Shaping a nanobody against an Arthrobacter YlxR family protein

This site on the YlxR family protein from Arthrobacter posed a problem of mixed chemistry. Hydrophobic side chains from a helix and neighbouring strands lay beside loops bearing arginines, glutamate, amides and exposed backbone. A binder had to cover the nonpolar surface while compensating the polar groups for the water they lost.

The target sequence: MALEWIGLMSLRHQPVRTCIGCRGRDDQANLVRWSAVNHGGVSVAEVDLRRRLMGRGAWLHPRPSCVELALKRKAFNRAFRGAVDTRGVEHWLHTLQEVSTSEPPA

The starting nanobody: QVQLVESGGGLVQAGGSLRLSCAASGRKLSIYSIGWFRQAPGKEREIVGAIQAFNENTYYADSVRGRVTISRDYAQNTVYLQMNSLKPEDTAVYYCAATRRFPLRGLLRPSDYNYWGQGTQVTVSS

All structures and binding effects here came from computation, not experiment. Numbering is sequential along each chain and follows no antibody scheme. Each step made several replacements in the running best, initially the starting nanobody, and every replaced residue belonged to the binder.

Step 1 put tryptophan in place of Phe54 and valine in place of Leu104. In this variant, binding was predicted to be weaker than in the running best. Phe54, in CDR2, had rested against target Val32, Pro62, Trp92 and Leu96, while Leu104, in CDR3, met target Leu11. The larger indole may have fitted that hydrophobic patch poorly, but the variant gave no reliable pose to check.

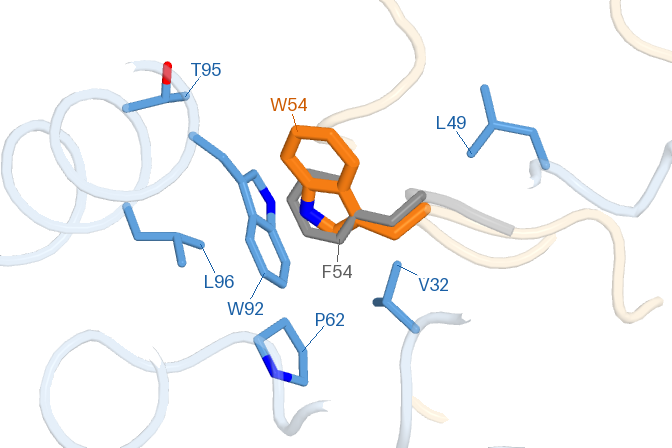
Tryptophan (orange, new) in place of Phe54 (gray, old), with target residues including Val32, Pro62, Trp92 and Leu96 in blue. Each close-up shows one of several predicted models, with close polar atoms joined by dashes; only those that persist from model to model count as bonds in the text.

Step 2 put arginine in place of both Phe54 and Tyr59, isoleucine in place of Phe102 and methionine in place of Leu104. Against the running best, it lost heavily on predicted affinity. Phe102 of CDR3 had covered target Asn30, Leu31, Val32 and Pro62, and Tyr59 had touched target Gly7. No dependable pose emerged. Removing both phenyl rings while bringing a charge to a nonpolar patch was a plausible cause.

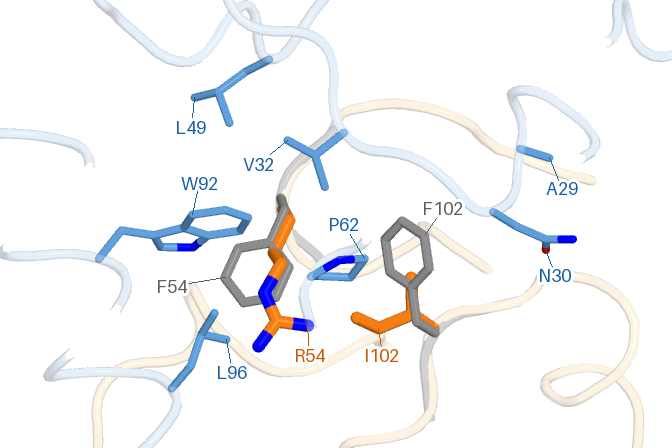
Arginine in place of Phe54 and isoleucine in place of Phe102, overlaid on the earlier pose near target Asn30, Val32, Pro62 and Trp92.

Step 3 tried lysine in place of Gln52 and serine in place of Pro103. Relative to the running best, these weakened the modelled association. Gln52 of CDR2 had hydrogen-bonded to the backbone of target Ala29, whereas Pro103 only grazed target Asn30. The new contacts were uncertain, but lysine may have missed the amide's bonding geometry, and serine may have loosened CDR3.

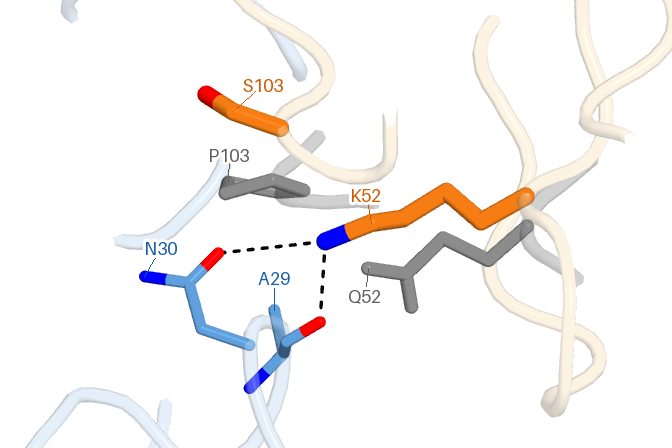
Lysine in place of Gln52 and serine in place of Pro103, beside target Ala29 and Asn30.

Step 4 put leucine in place of both Phe102 and Arg105 in CDR3. Here the computed binding was much weaker than in the running best. Arg105 had lain along target Leu8 and Leu11 and hydrogen-bonded to the latter's backbone. A leucine side chain could supply neither that bond nor the flat face of Phe102, though without a trustworthy pose either explanation remained an inference.

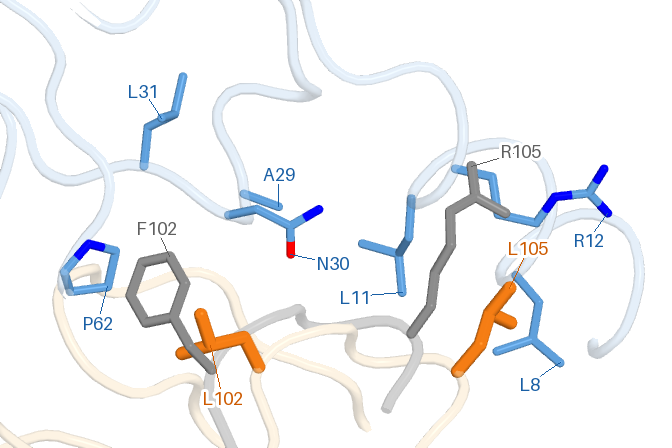
Leucine in place of Phe102 and Arg105, near target Leu8, Leu11, Asn30 and Pro62.

Step 5 combined serine in place of Asn55, glutamate in place of Asn57, lysine in place of Pro103 and phenylalanine in place of Leu104. The variant fell far behind the running best on predicted affinity. In CDR2, Asn55 had hydrogen-bonded to the backbone of target Leu31, and Asn57 to target Arg51. Glutamate might have seemed a natural partner for that arginine, but this combination yielded no convincing complex.

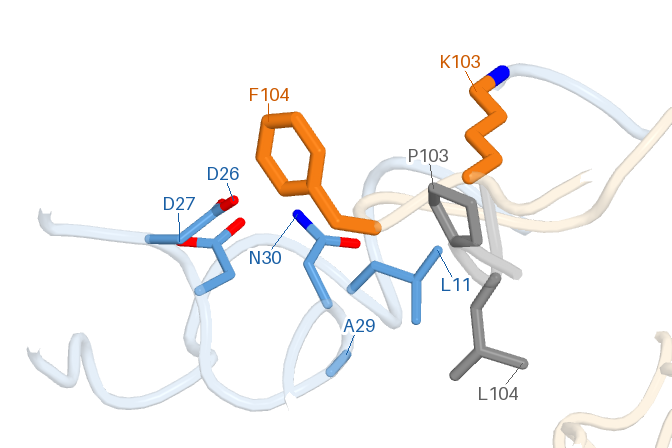
Phenylalanine in place of Leu104 and lysine in place of Pro103, overlaid on the earlier pose near target Leu11, Asp26, Asp27 and Asn30.

Step 6 put glycine in place of Glu56, histidine in place of Asn57, serine in place of Phe102 and threonine in place of Leu104. Relative to the running best, they greatly weakened the predicted association. Glu56 of CDR2 had leaned on target Leu49 and formed a salt bridge with target Arg50. The variant could not be placed reliably, perhaps because it gave up both that charge and much of CDR3's nonpolar surface.

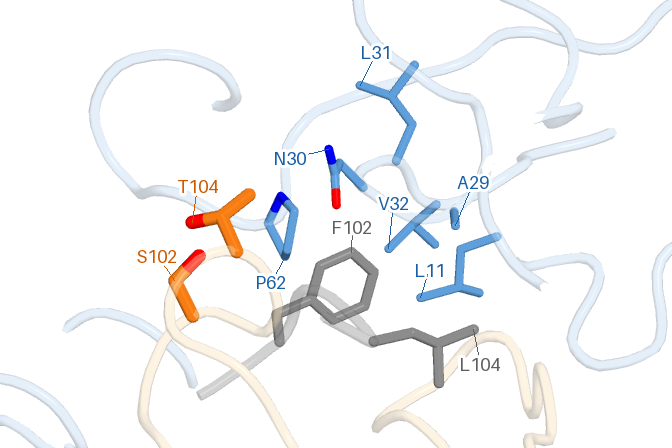
Serine in place of Phe102 and threonine in place of Leu104, overlaid on the earlier pose near target Leu11, Asn30, Val32 and Pro62.

Step 7 tried tyrosine in place of Phe54 and serine in place of Arg105. In this variant, the modelled grip was far weaker than in the running best. Its pose was unresolved. A hydroxyl could have been costly to bury in the hydrophobic patch, and serine was probably too short to reproduce arginine's contacts with the target leucines.

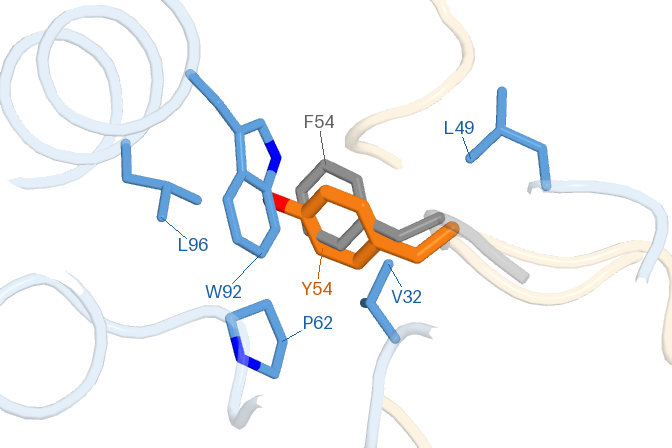
Tyrosine in place of Phe54, among target Val32, Pro62, Trp92 and Leu96.

Step 8 put isoleucine in place of Arg27, aspartate in place of Glu56, tyrosine in place of Asn57 and phenylalanine in place of Leu108. Against the running best, it roughly tied on predicted affinity. Asp56 kept the salt bridge to target Arg50, and Tyr57 spread over target Met9, Gln28, Ala29 and Arg51, hydrogen-bonding to the glutamine. In CDR3, position 108 traded target Gly7 for Glu4. In CDR1, Ile27 gave up arginine's links to target Ser102 and Glu103. The shifted pose added hydrogen bonds involving backbone but drew Phe54 off target Val32 and Trp92, so gains and losses may have cancelled.

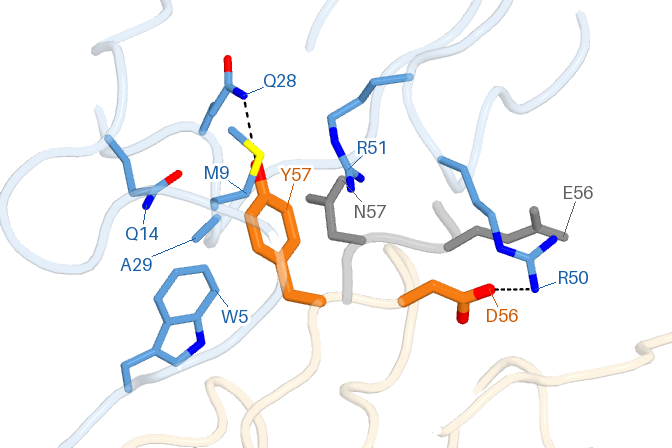
Tyrosine in place of Asn57 and aspartate in place of Glu56, with target Met9, Gln28, Ala29, Arg50 and Arg51.

Step 9 combined glycine in place of Arg27, aspartate in place of Arg100, asparagine in place of Arg105 and methionine in place of Leu108. These sharply weakened the computed association relative to the running best. Arg27 and the CDR3 residue Arg100 had both paired with target Glu103, and Arg100 also contacted target Val99. No firm pose was found, but aspartate could have repelled the glutamate just as both salt bridges disappeared.

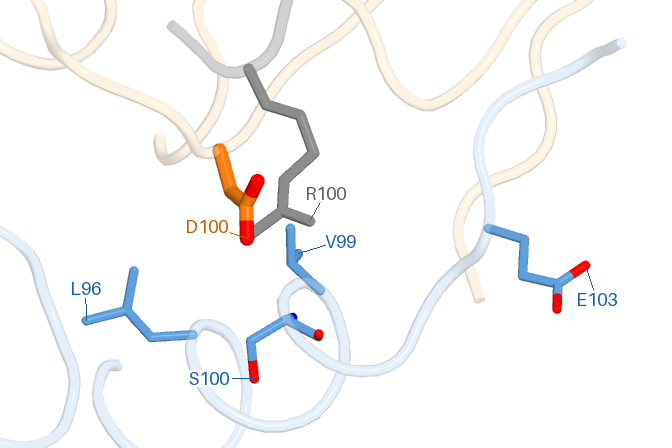
Aspartate in place of Arg100, near target Val99 and Glu103.

Step 10 put tryptophan in place of Glu56 and isoleucine in place of Arg105. Binding in this variant was expected to be weaker than in the running best. Neither side chain could restore the salt bridge to target Arg50 or the hydrogen bond to target Leu11. Added hydrophobic bulk apparently did not compensate, although its placement remained uncertain.

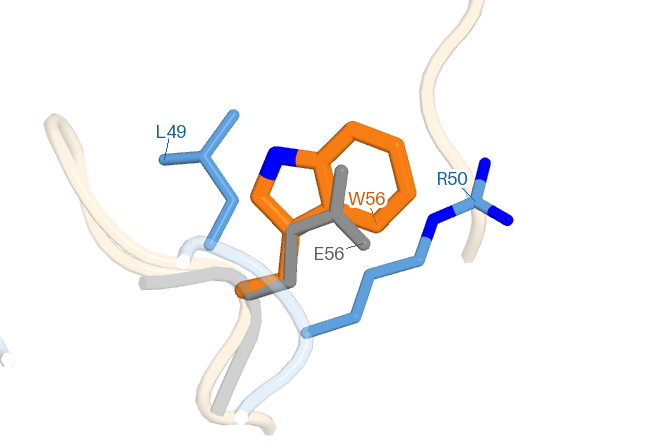
Tryptophan in place of Glu56, beside target Leu49 and Arg50.

Step 11 put valine in place of Ile34, phenylalanine in place of Asn57 and glycine in place of both Arg100 and Pro103. Against the running best, it won by a wide margin on predicted affinity. Where Asn57 had hydrogen-bonded to target Arg51, Phe57 lay against target Gln14, Gln28, Ala29 and Arg51. Such polar side chains offer methylenes and flat end groups that can suit a ring. Gly100 exchanged the salt bridge to target Glu103 for a hydrogen bond from its own backbone, Gly103 still only brushed target Asn30, and position 34 in CDR1 stayed out of contact.

The pose also moved, bringing Arg27 to target Glu98, Ile31 to target Thr95 and Asn55 to the backbone of target Ala29, while Tyr32 lost its hold on target Glu103. The new ring and a more pliable CDR3 were both plausible contributors, but neither was isolated. All four replacements were carried forward.

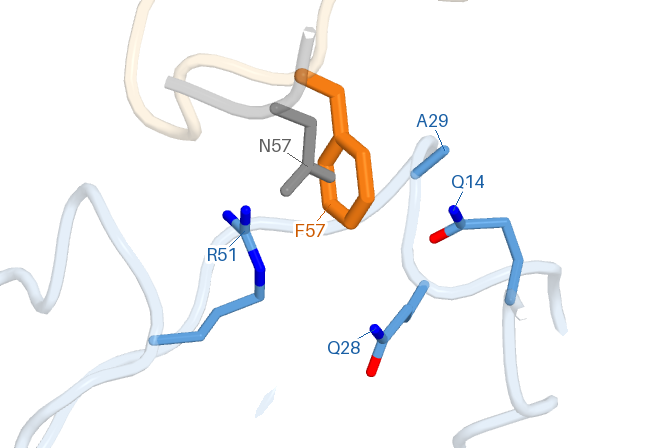
Phenylalanine in place of Asn57, with target Gln14, Gln28, Ala29 and Arg51.

Step 12 tried tyrosine in place of both Glu56 and Phe57, and phenylalanine in place of both Tyr113 and Asn114. Relative to the new running best, they greatly weakened the predicted association. Tyr57 gained hydrogen bonds to target Gln14, Gln28 and Arg51 in a shifted pose, but Tyr56 reduced the salt bridge with target Arg50 to a hydrogen bond. In CDR3, Phe114 lost asparagine's bond to the backbone of target Pro104, and position 113 remained off the interface. The added hydrogen bonds may not have repaid these losses and the cost of displacing water.

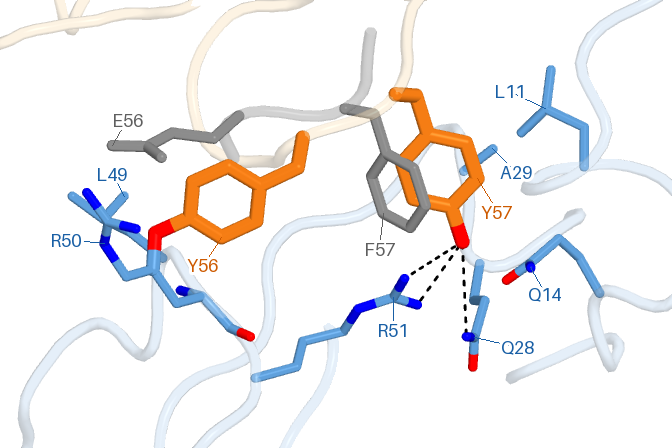
Tyrosine in place of Phe57 and Glu56, with target Gln14, Gln28, Leu49, Arg50 and Arg51.

Step 13 put histidine in place of Arg27, proline in place of Ile31, glutamine in place of Glu56 and serine in place of Asn114. In this variant, computed binding was far weaker than in the running best. Ile31 of CDR1 had sat on the target helix at Thr95 and Val99, and Asn114 against target Glu103 and Pro104. With no settled pose, I could only suspect a distorted CDR1 and the loss of salt bridges to target Glu98 and Arg50.

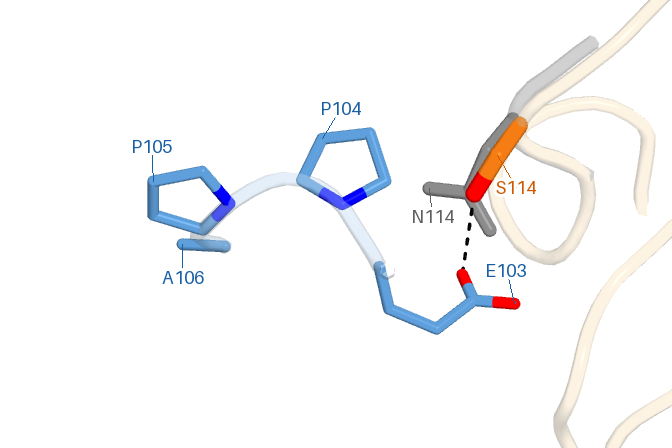
Serine in place of Asn114, near target Glu103, Pro104 and Pro105.

Step 14 combined threonine in place of Ile31, phenylalanine in place of Tyr32, tyrosine in place of Phe54 and aspartate in place of Phe57. Against the running best, it lost badly on modelled affinity. Tyr32 had only skimmed target Glu103, but the other three had supplied nonpolar packing. Making them all more polar probably undermined it, although no reliable structure showed how.

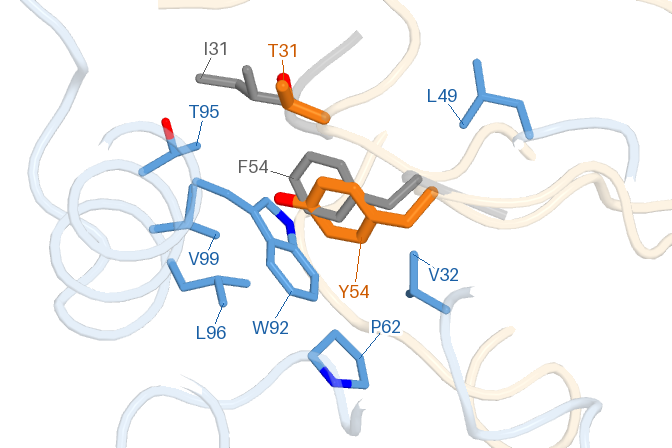
Tyrosine in place of Phe54 and threonine in place of Ile31, near target Val32, Trp92, Thr95, Leu96 and Val99.

Step 15 put isoleucine in place of Leu108 and phenylalanine in place of Tyr115, both in CDR3. Relative to the running best, they left the predicted association about unchanged. Ile108 reached target Trp5, where leucine had lacked a steady partner, and Phe115 lost tyrosine's faint contact with target Ser102 through Pro104. Tyr32 picked up target Val99 as Gly100 released target Glu103. These exchanges seemed to balance, and neither replacement was kept.

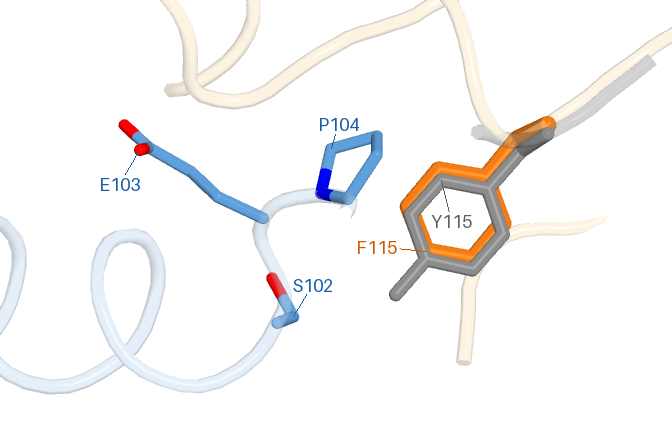
Phenylalanine in place of Tyr115, near target Ser102, Glu103 and Pro104.

Step 16 tried tyrosine in place of Glu56, tryptophan in place of Phe57, tyrosine in place of Phe102 and methionine in place of Leu104. Binding here was predicted to be much weaker than in the running best. Phe102 had been resting on target Asn30 and Pro62, with Leu104 just reaching that asparagine. The pose was indeterminate, but the acidic partner of target Arg50 was gone, and the enlarged aromatics may have crowded their sites.

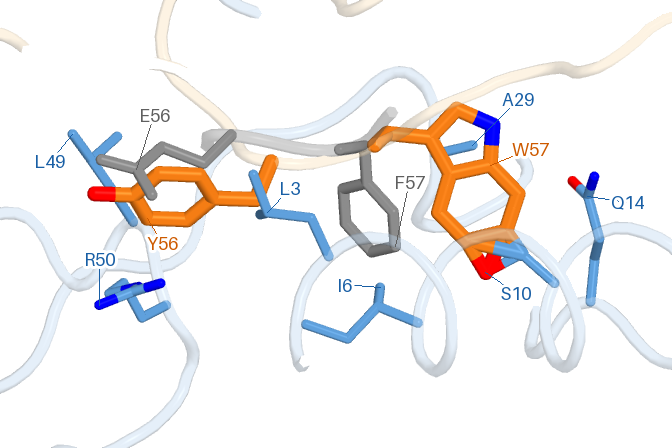
Tryptophan in place of Phe57 and tyrosine in place of Glu56, near target Gln14, Ala29, Leu49 and Arg50.

Step 17 put serine in place of Phe102, threonine in place of Leu104, isoleucine in place of Ser111 and methionine in place of Tyr115. The variant trailed the running best by far on computed affinity. Of these CDR3 residues, only Phe102 had made more than a glancing contact. Losing its ring was therefore the likeliest cause, though the replacements were not separated and the new pose was unreliable.

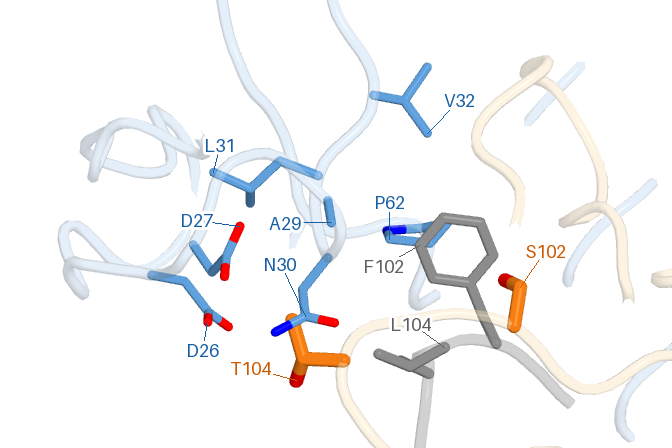
Threonine in place of Leu104 and serine in place of Phe102, overlaid on the earlier pose near target Asn30, Val32 and Pro62.

Step 18 put serine in place of Gly106 and isoleucine in place of Leu108. Relative to the running best, they strengthened the predicted association. Neither CDR3 position held a steady target contact before or after, so direct contacts did not explain the gain. The pose shifted, settling Tyr32 on target Val99 and Leu104 on target Met9, while Gly100 lost its bond to target Glu103. A change in the loop's preferred shape was one possible reason. Both replacements were carried forward.

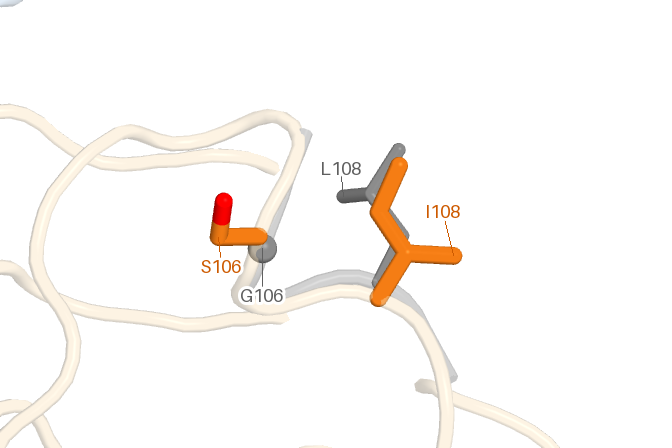
Isoleucine in place of Leu108 and serine in place of Gly106, with no target residue near enough to draw.

Step 19 combined lysine in place of Tyr32, leucine in place of Phe54, methionine in place of Leu104 and glycine in place of Asp112. In this variant, modelled binding was far weaker than in the running best. Leu54 met only target Pro62, abandoning target Val32, Trp92 and Leu96, and Lys32 scarcely reached target Val99. Met104 traded target Met9 for a backbone hydrogen bond to target Asn30, and Gly112 lost a marginal contact with target Pro104. Ile31 also left the target helix and framework Tyr74 left target Leu49, suggesting that the hydrophobic side of the interface had peeled away.

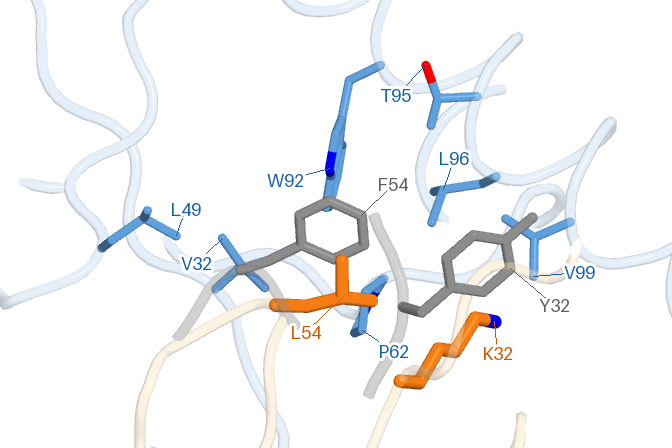
Leucine in place of Phe54 and lysine in place of Tyr32, with target Val32, Pro62, Trp92, Leu96 and Val99.

The best design overall came from step 18, with a confidently modelled interface and far better predicted binding than the start. It carried valine in place of Ile34, phenylalanine in place of Asn57, glycine in place of Arg100 and Pro103, serine in place of Gly106 and isoleucine in place of Leu108.

Its sequence: QVQLVESGGGLVQAGGSLRLSCAASGRKLSIYSVGWFRQAPGKEREIVGAIQAFNEFTYYADSVRGRVTISRDYAQNTVYLQMNSLKPEDTAVYYCAATGRFGLRSLIRPSDYNYWGQGTQVTVSS

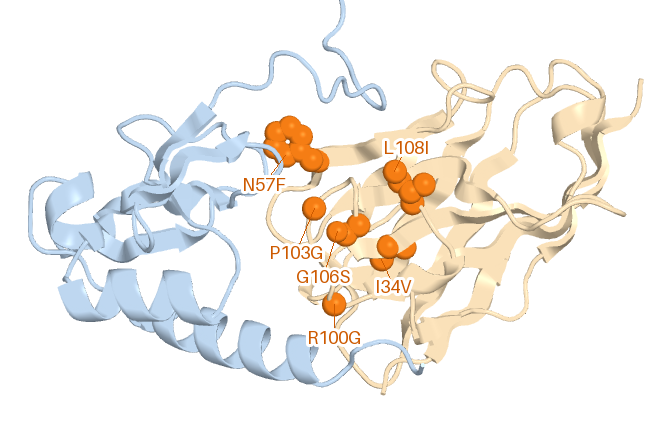
The whole final complex, with the target pale blue, the binder pale orange and side chains that differ from the start as orange spheres.

The predictions favored a binder centred on CDR2, with phenylalanine at 54 against target Val32, Trp92 and Leu96, phenylalanine at 57 against target Gln28, Ala29 and Arg51, and an acidic residue at 56 for target Arg50. The amides of Gln52 and Asn55 served the target backbone around Ala29 and Leu31. From CDR3, they favored phenylalanine at 102 over target Asn30, Val32 and Pro62. Around this core, Ile31 and Tyr32 offered nonpolar surface to the target helix, Tyr74 to target Leu49 and Leu104 to target Met9, while Asn114 bonded to the backbone of target Ser102. The salt bridge from Arg100 was dispensable, at least with glycine there and its accompanying replacements.

The predictions disfavored variants that changed the size or polarity of Phe54 or Phe102, removed the negative charge at 56, or brought one to 57 or 100. Since those replacements always came with others, each was a trend rather than an isolated effect. On that evidence, this target preferred plain phenyl rings at its main packing sites, an acid beside its Arg50 and amides along its exposed backbone over extra hydroxyls or bulk.